Scientist: The target is nicotinamide-nucleotide amidohydrolase PncC: MIPSLLPQELAQLAEKVVAQNAAAGRKVVLAESCTGGLVTAALTAVPGSSEVLDRGFVTYSNGAKQELLGVSGEVIEALGAVSVACVYEMARGALERSDADVAVAISGIAGPGGGTEQKPVGTVVFARAIRGEPEPTAEERFFEGEDRAGVRRQATLCALELLLP

The starting minibinder is: MSKREKKRKAAIESYRLYKDLLGDMTEEQFVDSFESGLFSGVTEVVAKQIRAVVNMFAKRYGLDVDVSIDENGDNSKVYLEFH

The two are predicted to dock like this:
Amino acid sequence: MIPSLLPQELAQLAEKVVAQNAAAGRKVVLAESCTGGLVTAALTAVPGSSEVLDRGFVTYSNGAKQELLGVSGEVIEALGAVSVACVYEMARGALERSDADVAVAISGIAGPGGGTEQKPVGTVVFARAIRGEPEPTAEERFFEGEDRAGVRRQATLCALELLLP
Amino acid sequence: MSKREKKRKAAIESYRLYKDLLGDMTEEQFVDSFESGLFSGVTEVVAKQIRAVVNMFAKRYGLDVDVSIDENGDNSKVYLEFH
Repeated sequence: MIPSLLPQELAQLAEKVVAQNAAAGRKVVLAESCTGGLVTAALTAVPGSSEVLDRGFVTYSNGAKQELLGVSGEVIEALGAVSVACVYEMARGALERSDADVAVAISGIAGPGGGTEQKPVGTVVFARAIRGEPEPTAEERFFEGEDRAGVRRQATLCALELLLP
Repeated sequence: MSKREKKRKAAIESYRLYKDLLGDMTEEQFVDSFESGLFSGVTEVVAKQIRAVVNMFAKRYGLDVDVSIDENGDNSKVYLEFH
């Protein structure tokens, strides 16, 4: 086991992600919002991660998503930052602005505030874009019964799983 | 890709992101409206959401489109003019 500042379940999955992507010769990039850099941090805790992790974008504000990743202001205004459209653009933006082969984007509502009836606290959307493939994939998860730390932890685990080849 | 193929791909991908919008429009209805350049009978909120998604994918596929909204409550229209 690698000693880590992060929970062991994150550290163990990150080891797997680094090992498998290194074996595949595949580099990764992250576009994080609600996870605040936890996915990137989990990866950098693994010795040898520099062969796999190209960069991580922490685009916490809506302005940062627009400025750093080229997310449309109209998409954020009309559909919100926690939307399939937003993470789709975050993932493509991150891939285009990196030397990575795969991008994972995460946006969500960790709480305790910020939820709505349609998008309650615990709602997190993910996108994955693969270089050379025309269409990113996206999915929405709902982490029921979790506090802020739990939502962020679960979202980090999901993002790490999406990075497995 | 031809202009027609780009238009169709943009329409299909725009619909896939439509699921974040409130409404019951089918994929066939959406694609037909996109390709013909007219969405009618939508709310002002949905019209703005359609415009945002259309502009996003038009830019991606290099389509030259002007999108305008005729706001009229629940009978709003979205016009797509392809050049």

Colleague: Every structure and change in binding here is predicted, and none is measured.

Scientist: The first step is N55R, in the binder's third helix, where Asn55 hydrogen-bonds to the target's Glu74. Would you expect it to destabilise the complex?

Colleague: No, stability likely stays about the same. Arg55 forms a salt bridge with Glu74, apparently worth no more than the hydrogen bond. The starting design remains the template, the best so far, on which the next edit is made.

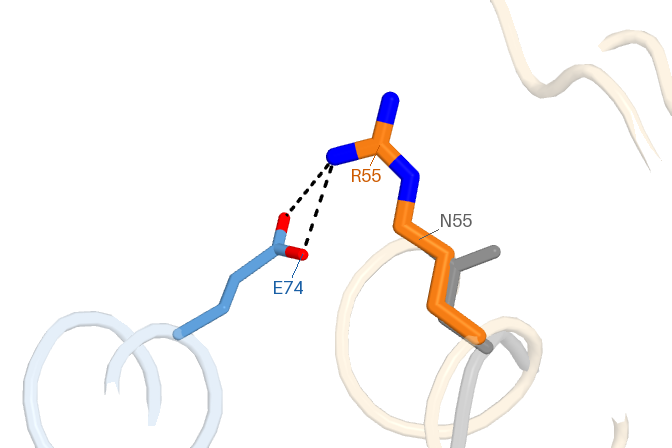
N55R beside target Glu74, with the old side chain gray, the new one orange and the target residue blue. These views use one predicted model apiece and draw its polar contacts as dashes; a bond that most other predictions lack is treated as absent in the text.

Scientist: In the same helix, Phe57 rests against the target's Tyr88. Could you tell me whether F57Y is likely to hurt the interaction?

Colleague: Yes, it likely hurts a great deal, so Phe57 stays. No reliable bound arrangement emerges, leaving the new contacts unknown. The added hydroxyl may be crowded, or buried without a partner.

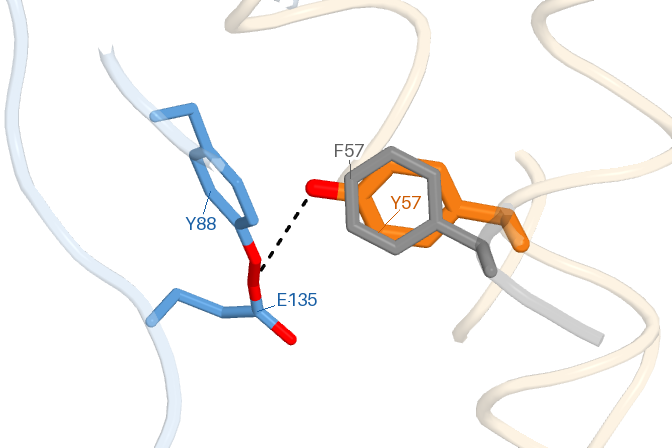
F57Y with target Tyr88 and Glu135.

Scientist: Glu13, in the binder's first helix, hydrogen-bonds to target Tyr88 and lies against target Glu135, another negative charge. Is predicted binding better after E13N, or not?

Colleague: Far better, the prediction says, and this becomes the template. Asn13 still touches Glu135 and now hydrogen-bonds to it, as does binder Tyr61. Position 13 loses its bond to Tyr88, and binder Arg16 its salt bridge to Glu135, but relief from charge repulsion probably outweighs both losses.

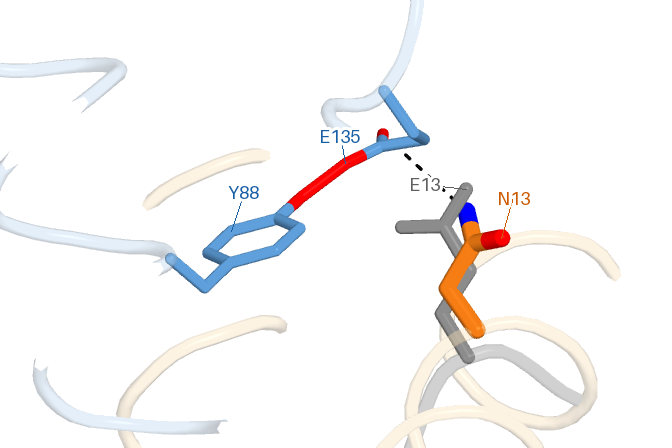
E13N with target Tyr88 and Glu135.

Scientist: On this template, Asn55 still hydrogen-bonds to target Glu74. Is the N55R variant predicted to bind more weakly, or more strongly?

Colleague: Probably neither; they are expected to be roughly equal, and the template stands. Arginine again makes the salt bridge, whose attraction may be offset by the cost of pulling charges away from water.

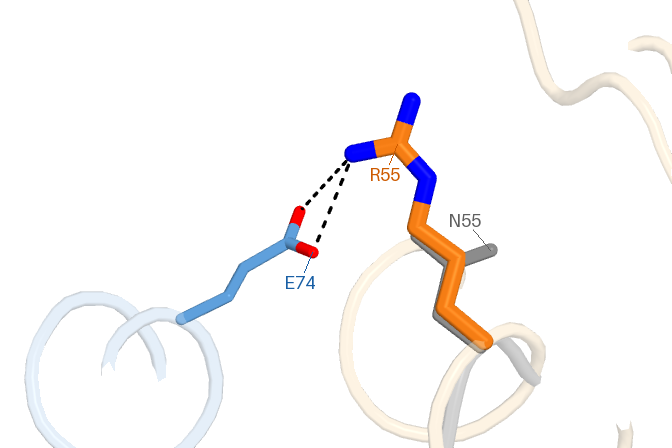
N55R with target Glu74.

Scientist: Gln49, in the binder's third helix, hydrogen-bonds to the backbone of target Ala78 and sits against both Ala78 and Leu79. Would Q49W hurt how the binder sticks?

Colleague: Yes, it's predicted to hurt badly, and the edit is dropped. The binder can't be placed with confidence. Tryptophan may be too bulky to reproduce glutamine's fit against that target helix.

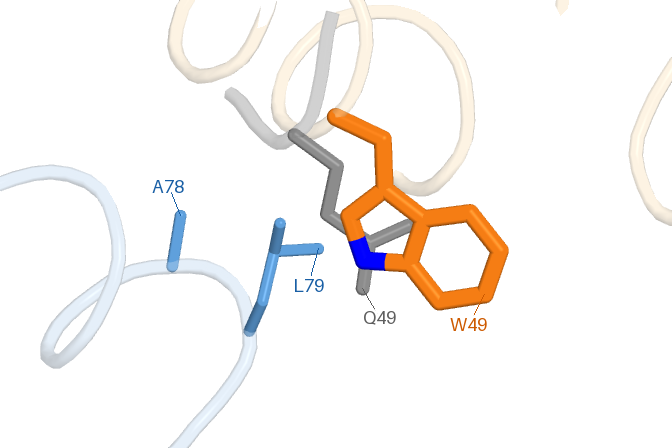
Q49W with target Ala78 and Leu79.

Scientist: Q49F puts a smaller ring in place of that same glutamine. Might this variant be expected to bind more poorly than the template?

Colleague: Yes, much poorer binding is expected, again without a dependable structure, so Gln49 stays. Phenylalanine's side chain cannot make the hydrogen bond to the target's backbone, which may matter more than extra hydrophobic surface.

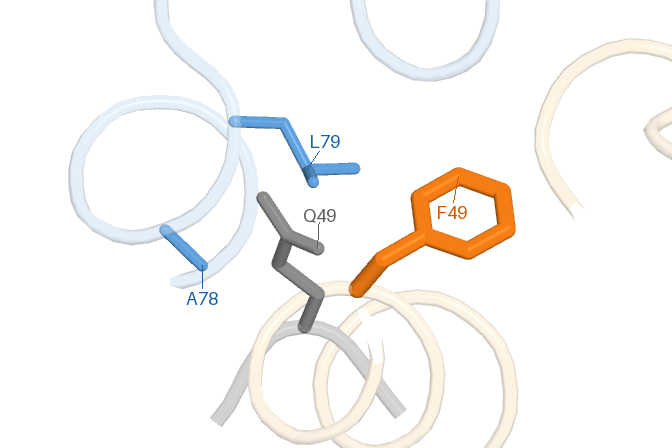
Q49F with target Ala78 and Leu79.

Scientist: Q49I replaces the glutamine beside target Ala78 and Leu79 with a compact, branched side chain. Would you expect that to destabilise the complex?

Colleague: Yes, the complex is likely much less stable, and its geometry is uncertain. The template keeps Gln49. Since isoleucine suffers as the rings do, bulk alone is an unlikely explanation; glutamine's reach and hydrogen bond probably both count.

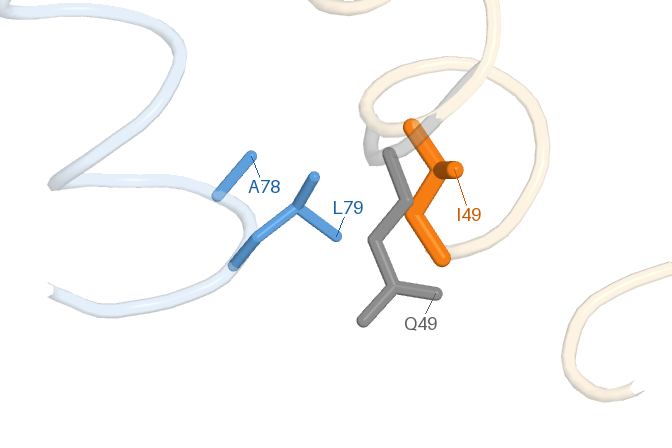
Q49I with target Ala78 and Leu79.

Scientist: Binder Arg51, also in the third helix, forms a salt bridge with target Glu74. Is R51K likely to hurt the interaction?

Colleague: No, it probably stays much the same, and Arg51 is retained. Lysine preserves the salt bridge, suggesting that either positive side chain can serve here.

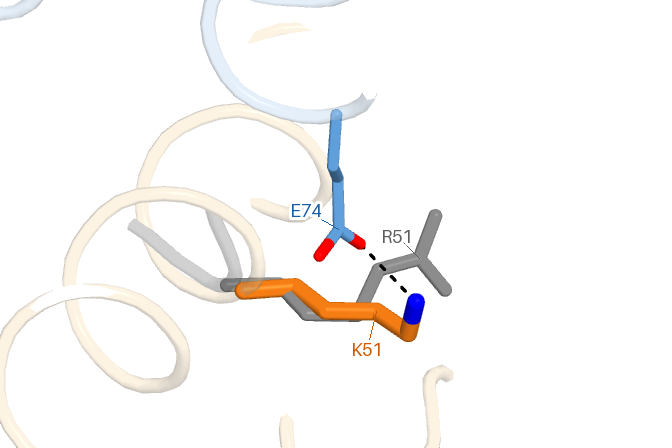
R51K with target Glu74.

Scientist: Further along that helix, Arg60 leans against target Arg92, bringing two positive charges close. Is computed binding better after R60G, or not?

Colleague: It's predicted to be far worse, so Arg60 stays. Glycine only grazes target Arg92 and Pro134. Elsewhere, binder Tyr18 and Met56 gain contact with target Ala85, and Tyr18 hydrogen-bonds to its backbone. Losing arginine's packing, and putting flexible glycine in a helix, probably costs more than removing the repulsion saves.

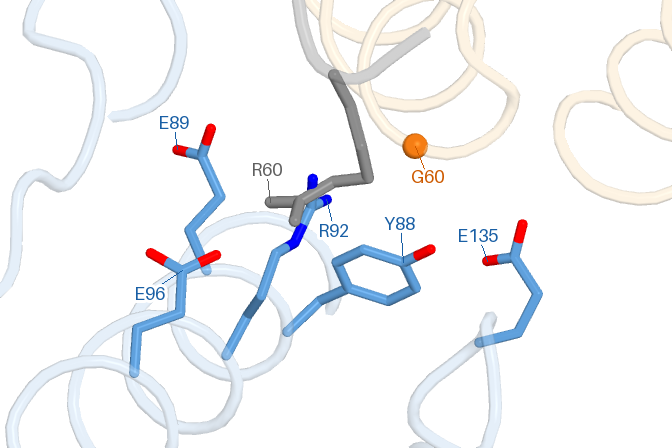
R60G with target Tyr88, Glu89, Arg92, Glu96 and Glu135.

Scientist: Ala52, in the binder's third helix, nestles against target Glu74 and Val75. Would the A52I variant be expected to bind more weakly than the template, or more strongly?

Colleague: Much more weakly, according to the prediction, and it isn't kept. There is no trustworthy bound structure to inspect. The helices may approach too closely here to admit isoleucine's branches.

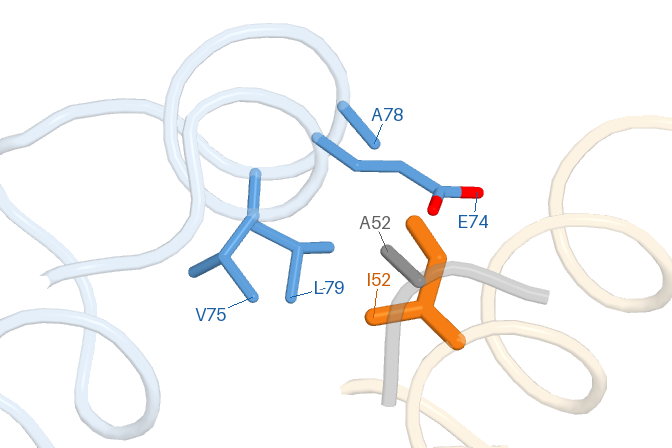
A52I with target Glu74, Val75, Ala78 and Leu79.

Scientist: Back at binder Phe57, which lies against target Tyr88, would F57M hurt how the binder sticks?

Colleague: No, it's predicted to help, and Met57 joins Asn13 in the template. Methionine also contacts Tyr88, so the contacts alone don't explain the gain. A flexible, nonpolar chain may settle there more easily than the rigid ring of phenylalanine or tyrosine.

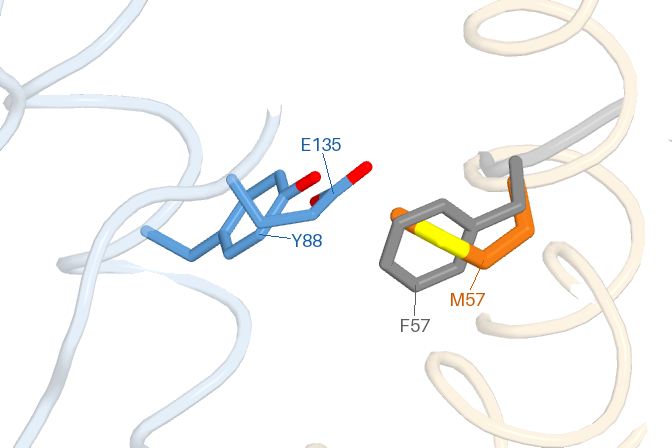
F57M with target Tyr88 and Glu135.

Scientist: In this template, Tyr18 on the first helix presses against target Leu79. Might the Y18L variant be expected to bind more poorly?

Colleague: No, far better binding is expected, and it becomes the template. Leu18 scarcely reaches Leu79, and binder Leu21 loses contact with it, while binder Leu17 gains contact with target Ala85. That doesn't readily explain so large a gain. Perhaps the smaller side chain lets the helix seat better.

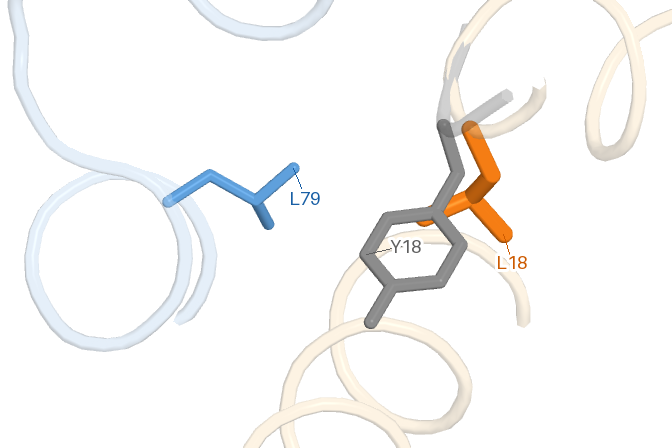
Y18L with target Leu79.

Scientist: Binder Asn13 now simply rests against target Glu135. Would you expect N13Y to destabilise the complex?

Colleague: No, stability is likely similar, and Asn13 stays. Tyrosine rests against Glu135 too. That such different neutral residues do about equally well supports the idea that glutamate's charge is the liability at this position.

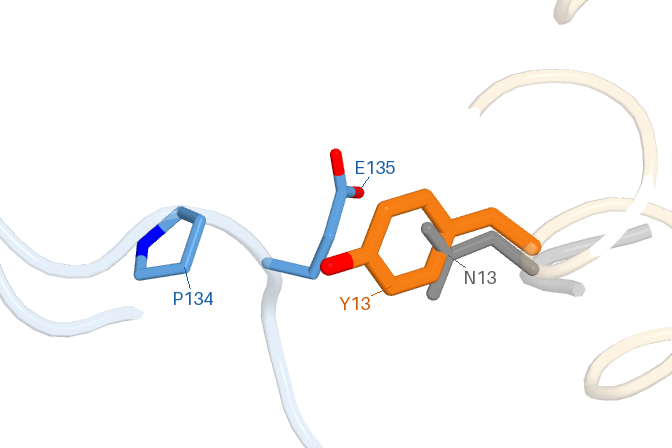
N13Y with target Pro134 and Glu135.

Scientist: Ser14, in the binder's first helix, has no consistent contact with the target. Can you say whether S14A is likely to hurt the interaction?

Colleague: It probably makes no real difference, so the template is unchanged. Alanine makes no lasting contact either, which may explain the tolerance. Binder Arg60 loses a hydrogen bond to target Tyr88, at no evident cost.

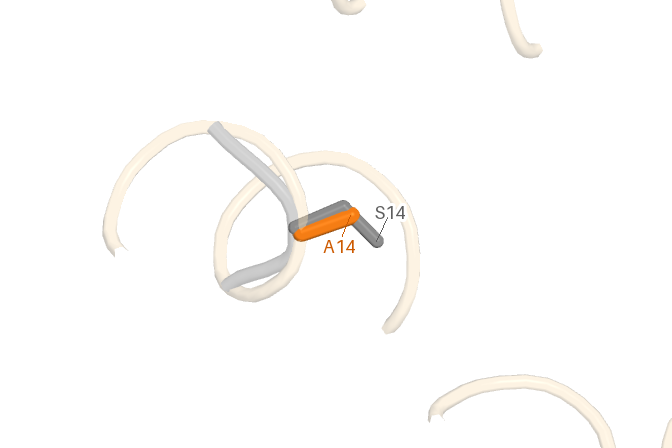
S14A, with no target residue near enough to be drawn.

Scientist: With Asn13, Leu18 and Met57 in the binder, Asn55 still hydrogen-bonds to target Glu74. Is modelled binding better after N55R here, or not?

Colleague: Not better; predicted binding is about unchanged, and Asn55 stays. Arginine both lies against Glu74 and forms a salt bridge with it. Binder Arg51 already pairs with that glutamate, so another positive charge may add little.

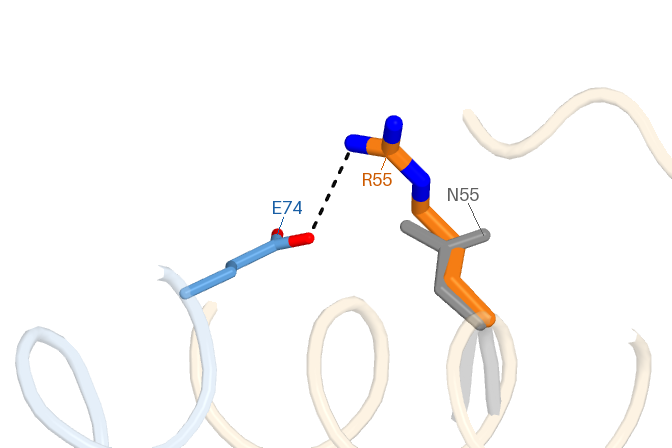
N55R with target Glu74.

Scientist: Which design is best overall?

Colleague: The one carrying E13N, Y18L and F57M. It is predicted to bind far better than the start, with a confidently modelled interface: MSKREKKRKAAINSYRLLKDLLGDMTEEQFVDSFESGLFSGVTEVVAKQIRAVVNMMAKRYGLDVDVSIDENGDNSKVYLEFH

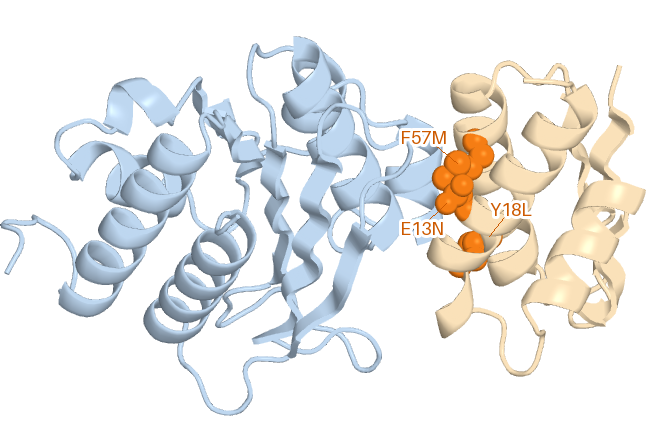
The whole final complex, with the target pale blue, the binder pale orange and the side chains that differ from the start as orange spheres.

Scientist: So what does this target want from a binder?

Colleague: The predictions favor an interface carried mainly by the binder's third helix. Facing the target helix from Glu74 to Leu79, they favor glutamine at 49 to bond with Ala78's backbone, and a small alanine at 52. Binder Val53 meets target Leu79. Target Glu74 accepts arginine or lysine at 51, and asparagine or arginine at 55.

Around target Tyr88, they favor flexible methionine at 57, alongside the nonpolar packing of binder Leu17 and Met56, though those two are never varied. Binder Arg60 reaches target Tyr88, Arg92, Pro134 and Glu135, and binder Tyr61 also bonds to Glu135. On the first helix, they favor a neutral residue at 13 and leucine over tyrosine at 18.

The choices predicted to weaken binding are a negative charge at 13, hydrophobic replacements at 49, branched bulk at 52, tyrosine at 57 and glycine at 60.